The target is a Rieske domain-containing protein from Alphaproteobacteria.

Target sequence: MAWHAVAKAEDVAEGTVRAASAAGIMLALYRIDGAFYATSDVCTHAFALLSDGYLDGDCIECPIHQALFHVPTGEVRSEPASVPLKTYPIRLEGDTLMVEIAED

Starting nanobody, numbered sequentially along the chain: QVQLQESGGGLVQAGGSLRLSCAASGNVSSIDRMGWYRQAPGKEREFVAGIIGGEPDYADSVKGRFTISRDNAKNTVYLQMNSLKPEDTAVYYCAAFEDPRGYFYWGQGTQVTVSS

Predicted starting complex, target first:
């Protein structure tokens, strides 16, 4: 497990989702009610990027088939998805967001 | 590691066709999804087509014109592009996703140019 710098906090606006990457992983970064979250950017149902989707409250909607996932937990909230998103620990160090990713 | 090798790009007149290929090599056993993205100058990279478990998905802008297919024995994905329009001009990137580790792989891209 190692922490990676993925974005400046100022680049992830409240109520938005933004693409990032680290260690070969594509990540979606979110700012929701002042808190930051990170999930896999890859929808579990289709080959789509969640950072291209629509953030509605604390749920992210996949752009292809409109599957909804709860961002803080990765839980599925609507069909057609049936597999939860992977979530990643995220923290703010100074002005920089850091995400923890398993080393292989 | 996985390496993706695209081929088949080029210059074509509007209304024409091209077929792109992307061969995956290396440690390919865990590749779950393959597909195509594209990026036009000054624009963000956008989804074109993807395939998971033999089921294709398409961006609305290419439905009915583009067909994705996968040859699992060769670990190769194809994009048949028909009725091409100038707005299809972009660098087309092959992409692959490895489950469960979550690694995402991009090819180097192949240029498709559609002249009016």

All structures and effects on binding described here are computational predictions, and none has been confirmed by experiment.

The first design carries R33→Q/A96→W, and its predicted affinity is sharply down. In the starting template, R33 in CDR1 lies against target F47, while A96 in CDR3 only grazes that ring. The mutant cannot be placed reliably on the target, so its contacts are unknown. A tryptophan may be too large for the space around position 96, but its effect cannot be separated from that of the shorter, neutral glutamine. The template is unchanged.

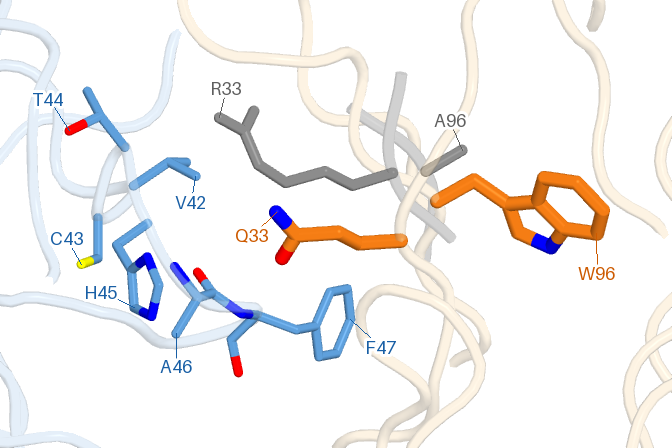
R33→Q/A96→W beside target residues V42 to F47, with old side chains in gray, new ones in orange and the target's residues in blue. Only one of the repeated predictions is pictured each time, with dashes for its possible hydrogen bonds; the description keeps to bonds found in a majority of the models.

Predicted affinity following I52→R/Y103→K turns out lower. In CDR2, I52 makes only marginal contact with target H45, whereas the longer arginine donates hydrogen bonds to the backbone of target T44 and H45. In CDR3, K103 keeps the tyrosine's contact with target G24 and I25, and adds a hydrogen bond to the backbone of target A23 and a salt bridge to target D104. These apparent gains do not explain the decline. The starting sequence remains the template.

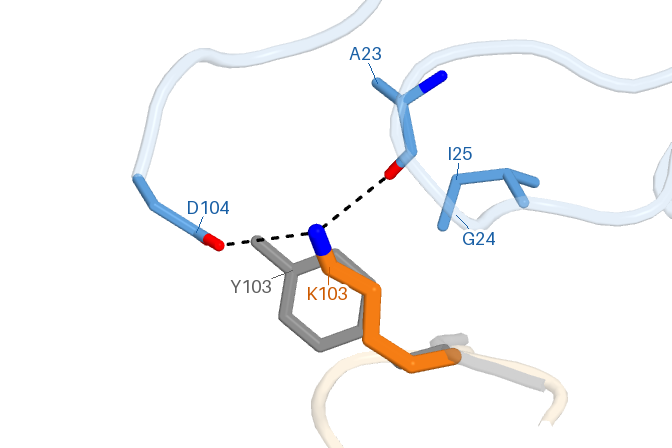
Y103→K with target A23, G24, I25 and D104.

The G102→Q/F104→W variant's modelled grip on the target is tighter than before. Both positions are in CDR3. G102 only brushes target G24 and I25, while glutamine supplies a side chain that hydrogen-bonds to target S40. W104 preserves the phenylalanine's backbone-to-backbone hydrogen bond with target G24 and its packing against target M26, V42 and F47, and the larger ring also reaches target L49.

Elsewhere, binder R33 gains a hydrogen bond to the backbone of target A46, and framework Y37 comes into contact with target F47 as binder F97 leaves it. Fuller coverage of this hydrophobic patch and the new polar contacts could each contribute. This design becomes the template.

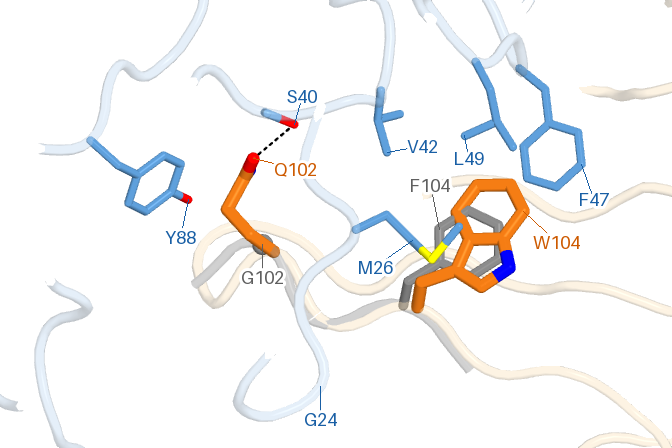
G102→Q/F104→W with target G24, M26, S40, V42, F47, L49 and Y88.

The next design applies I52→R/Y103→K to this template, and the pair is predicted to benefit binding. R52 again replaces a glancing contact at target H45 with hydrogen bonds to the backbone of target T44 and H45. Here Y103 rests against target G24, I25 and D104 and hydrogen-bonds to the last of these. Lysine gives up I25, stays against G24, bonds to the backbone of A23 and forms a salt bridge with D104, a natural partner for its positive charge.

The same mutations have thus had opposite effects in two backgrounds. Q102 and W104 may seat CDR3 in a way that lets the new polar contacts pay off, although the contacts alone do not establish this. Both mutations are carried forward.

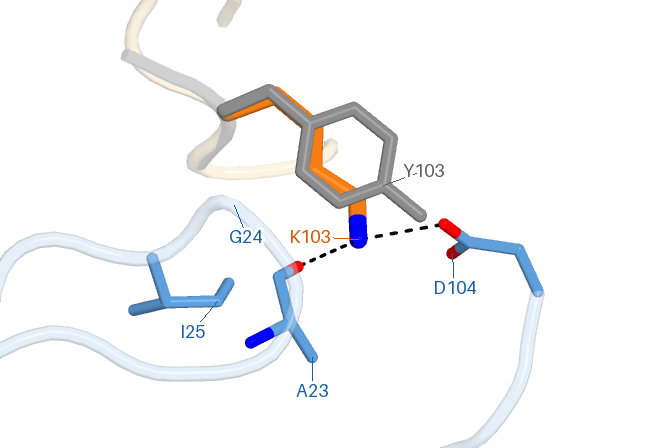
Y103→K in the Q102/W104 background, with target A23, G24, I25 and D104.

With R33→N/R101→K, the computed association with the target seems to deteriorate severely. In the template, R33 hydrogen-bonds to the backbone of target C43 and A46 and lies against target F47, while R101 in CDR3 forms a salt bridge with target D104. No dependable binding mode emerges for the mutant. Asparagine has much less reach than arginine, and lysine keeps the charge but lacks the broad guanidinium group that pairs well with a carboxylate. The comparison does not show which change matters, and neither is kept.

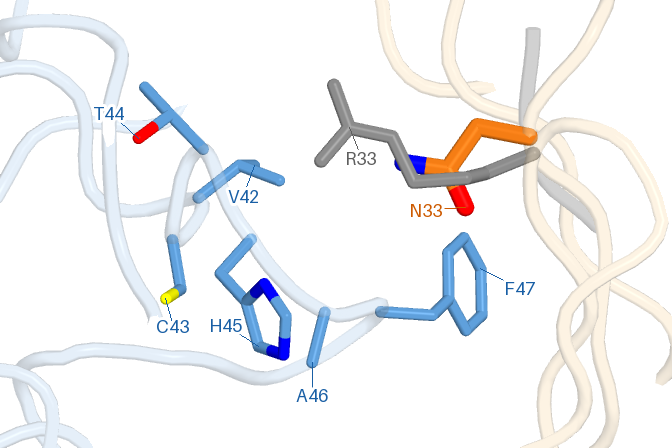
R33→N with target residues V42 to F47.

Under V28→T/R33→N/R101→K, predicted affinity moves steeply downward from that of the template. V28, in CDR1, has no persistent contact with the target, and the other mutations again remove the arginines that engage the target's C43–F47 segment and D104. The position of the binder is once more unresolved. A more polar residue at 28 therefore does not rescue the pair, and the template stands.

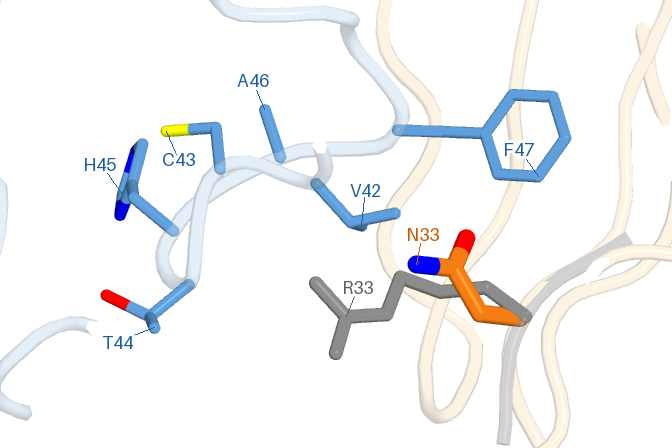
R33→N in the design that also carries T28 and K101, with target residues V42 to F47.

For R33→Y/R101→E, the prediction registers a large drop in affinity, with no trustworthy arrangement of the complex. Tyrosine could in principle lie against target F47, but it cannot reproduce the arginine's pattern of backbone hydrogen bonds. Glutamate at 101 puts a negative charge where the template pairs with target D104, so repulsion is a plausible contributor. The mutations are discarded.

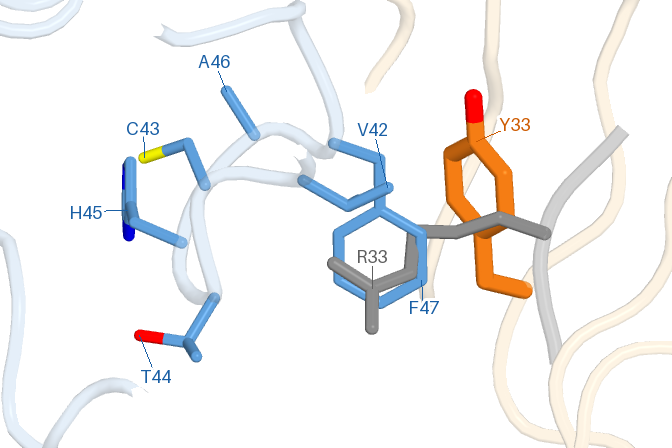
R33→Y with target residues V42 to F47.

Binding affinity following Q102→D/K103→Y is computed to be lower. The shorter aspartate loses the glutamine's hydrogen bond to target S40 and makes only faint contact with target G24, I25 and K86. Tyrosine at 103 lies against target G24 and I25, but lacks the lysine's backbone hydrogen bond to target A23 and its salt bridge to target D104. The loss of these polar links probably underlies the decline, and the template keeps Q102 and K103.

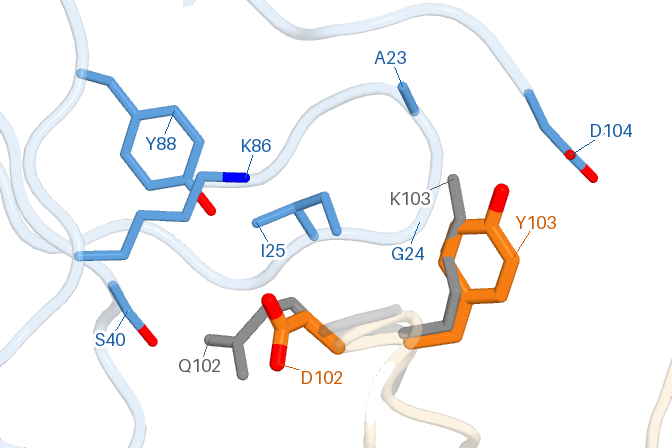
Q102→D/K103→Y with target A23, G24, I25, S40, K86, Y88 and D104.

The S30→G/K103→R variant's predicted hold on the target is looser than before. Position 30 in CDR1 makes no lasting contact as either serine or glycine. R103 stays against target G24 but, in this design, forms neither the hydrogen bond to target A23 nor the salt bridge to target D104. Keeping a positive charge thus does not guarantee these contacts, although added CDR1 flexibility from glycine could also be responsible for the result. The template is retained.

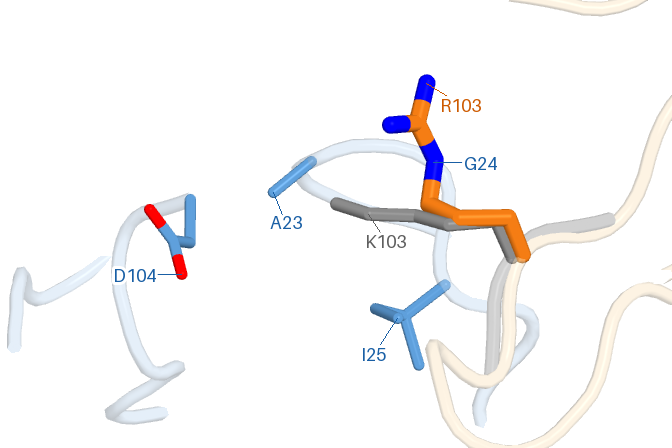
K103→R with target A23, G24, I25 and D104.

For binding to the target, D57→G/R101→H is predicted to be very harmful. D57 in CDR2 sits against target I64 and H65 and hydrogen-bonds to the histidine, and glycine has no side chain with which to do either. Histidine at 101 is shorter than arginine and mostly uncharged at neutral pH, making it a poor substitute in the salt bridge to target D104. The mutant has no well-defined placement, possibly because separate anchors are weakened at once, and it is not adopted.

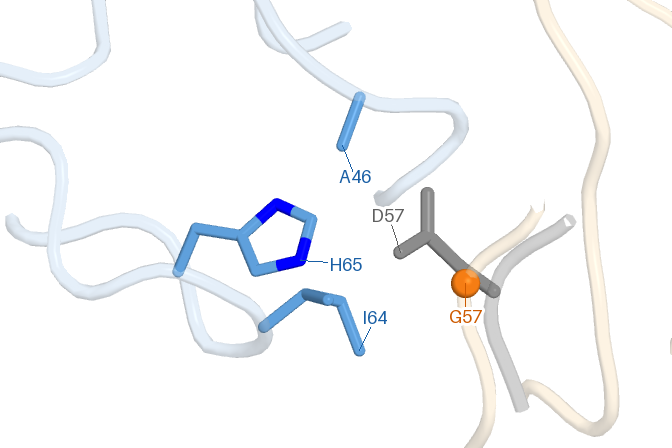
D57→G with target A46, I64 and H65.

With D57→G/W104→I, the modelled association appears to weaken greatly, and the binding geometry is uncertain. This design keeps R101 but again removes the side chain that bonds to target H65. Isoleucine at 104 is hydrophobic, yet it is probably too small to span target M26, V42, F47 and L49 as the indole does. Its branching near the main chain might also disturb the backbone hydrogen bond to target G24. Neither mutation is tested alone, and the template stays as it is.

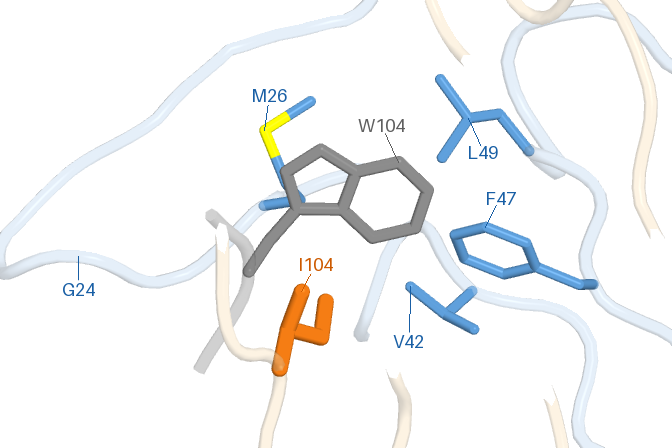
W104→I with target G24, M26, V42, F47 and L49.

Under M34→Y/A95→Y/W104→Y, computed affinity falls a long way. M34 in CDR1 has only slight contact with target F47, A95 at the base of CDR3 sits directly against it, and W104 covers it along with the neighboring hydrophobic residues. The mutant yields no credible complex. Tyrosines at 34 and 95 may crowd the site or disturb the nanobody's own packing, while the one at 104 offers a smaller, more polar ring. None is carried forward.

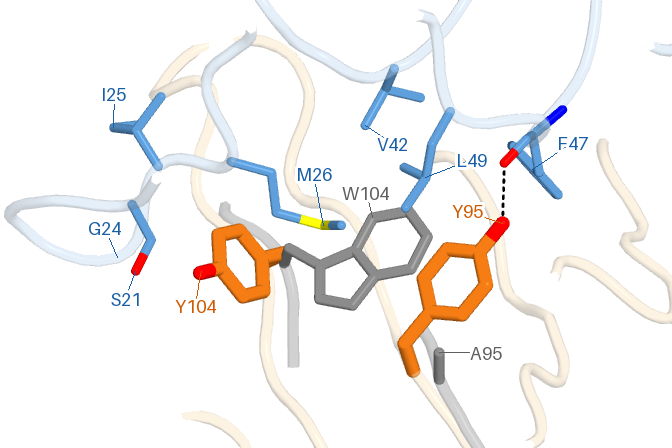
A95→Y/W104→Y with target S21, G24, I25, M26, V42, F47 and L49.

The CDR1 combination V28→T/S30→I/R33→N comes back with predicted affinity up. Positions 28 and 30 have no stable target contact before or after mutation. N33 gives up the arginine's hydrogen bonds to the backbone of target C43 and A46 and only skims target F47. Meanwhile, binder R52 shifts its hydrogen bonding from the backbone of target T44 and H45 to that of C43, and now lies closely along T44 and H45.

A smaller residue at 33 may let R52 settle against this loop, and it also removes a nearby positive charge. R33 is evidently dispensable in this setting. The earlier V28→T/R33→N/R101→K design differs only at 30 and 101, which suggests that K101 was damaging, that I30 helps indirectly, or both. This design becomes the template.

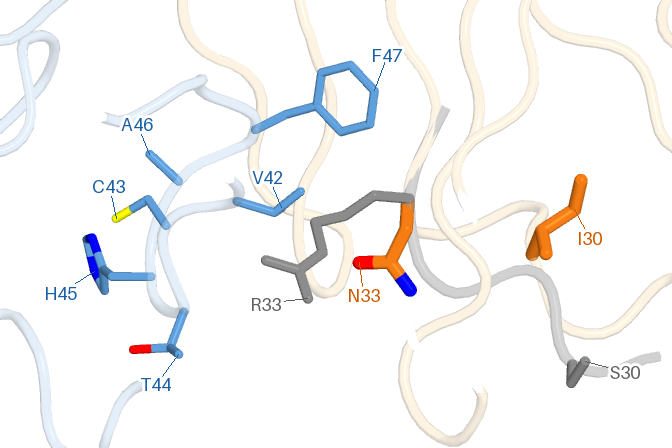
S30→I/R33→N with target residues V42 to F47.

Affinity following A95→M/F97→W/Q102→F is expected to be much lower. In the template's CDR3, A95 meets target F47, F97 rests on target V42, and Q102 hydrogen-bonds to target S40. All the replacements are larger, and phenylalanine cannot form the side-chain bond to the serine. With no reliable model of the bound mutant, overfilling of the interface is a reasonable but unconfirmed explanation. The template is unchanged.

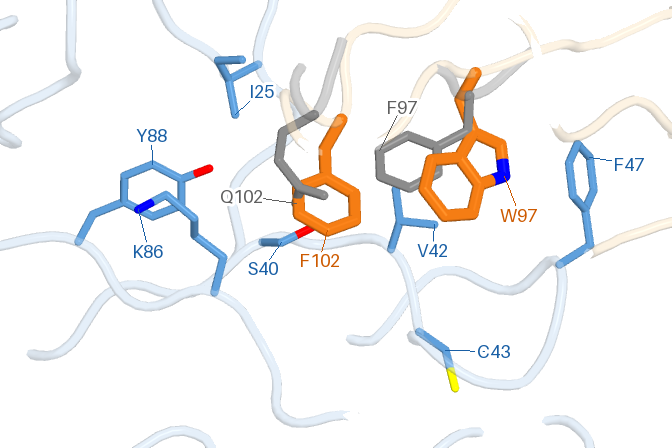
F97→W/Q102→F with target I25, S40, V42, C43, F47, K86 and Y88.

The P56→T/F97→N/W104→F variant's predicted grip is far looser than the template's, and its orientation on the target is undetermined. P56 makes no sustained target contact, although proline may help shape CDR2. Asparagine at 97 replaces the aromatic ring against target V42 with a small polar group. Phenylalanine at 104 supported a defined complex in the starting design, though without reaching target L49, so that reversion alone seems unlikely to explain the whole loss. These mutations are set aside.

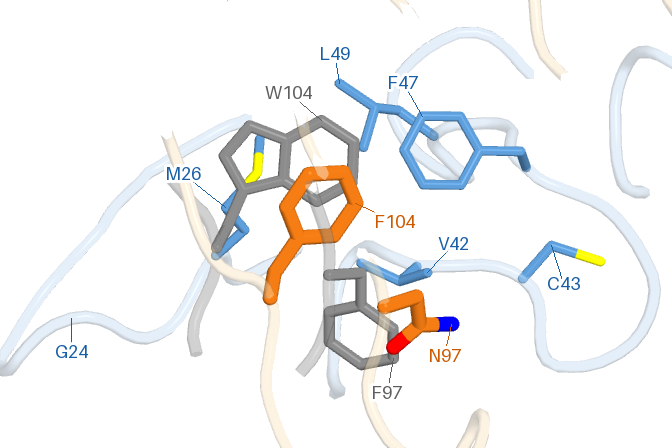
F97→N/W104→F with target G24, M26, V42, C43, F47 and L49.

For modelled binding, R52→Y/F97→Y/K103→R is strongly detrimental. Y52 keeps the arginine's contact with target H45, A46 and F47, but hydrogen-bonds to the backbone of target T44 instead of C43. Y97 still rests on target V42, and R103 this time retains all of the lysine's contacts with target A23, G24 and D104.

The notable losses are at unmutated positions: binder Q102 no longer bonds to target S40, and binder W104 loses its backbone hydrogen bond to target G24. Framework W106 gains contact with target L49. The pattern suggests that CDR3 has shifted, though no single mutation can be held responsible. The template is retained.

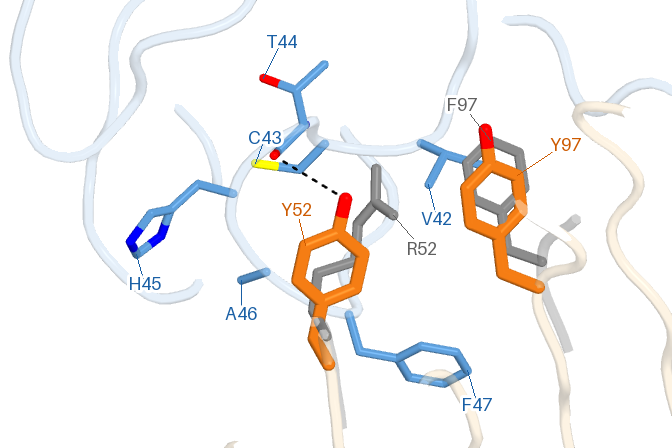
R52→Y/F97→Y with target residues V42 to F47.

The best design overall is V28→T/S30→I/R33→N/I52→R/G102→Q/Y103→K/F104→W. It is predicted to bind far better than the starting nanobody, and its interface is modelled with confidence.

Final sequence: QVQLQESGGGLVQAGGSLRLSCAASGNTSIIDNMGWYRQAPGKEREFVAGIRGGEPDYADSVKGRFTISRDNAKNTVYLQMNSLKPEDTAVYYCAAFEDPRQKWYWGQGTQVTVSS

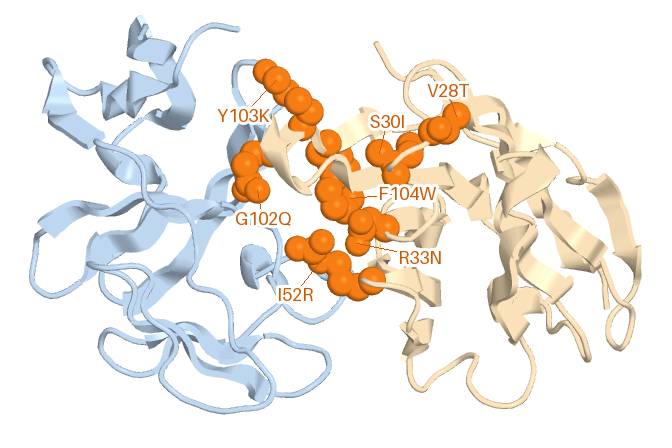
The whole final complex, with the target in pale blue, the binder in pale orange and side chains that differ from the start as orange spheres.

The predictions favor a binder that covers the target's hydrophobic M26, V42, F47 and L49 with closely fitted side chains. Tryptophan at binder position 104 spans this patch while its backbone bonds to target G24. Binder F97 covers target V42, the small A95 sits against target F47, and the framework aromatics Y37 and F47 extend the contact around target F47, L49 and I64.

Around this core, the favored binder residues are polar and have the reach to meet specific partners. R52 follows the target's C43–F47 loop, D57 bonds to target H65, and Q102 bonds to target S40. R101 and K103 both pair with target D104, and K103 also bonds to the backbone of target A23. The R52/K103 pair helps only once Q102 and W104 are present, and the shorter asparagine at 33 is favored in combination with T28, I30 and R52.

The predictions argue against adding bulk at binder positions 34, 95 or 96, shrinking W104, replacing F97, R101 or K103, and removing the hydrogen-bonding side chains of D57 or Q102. Because every design changes several residues together, these preferences are better supported as combinations than as rules for single positions.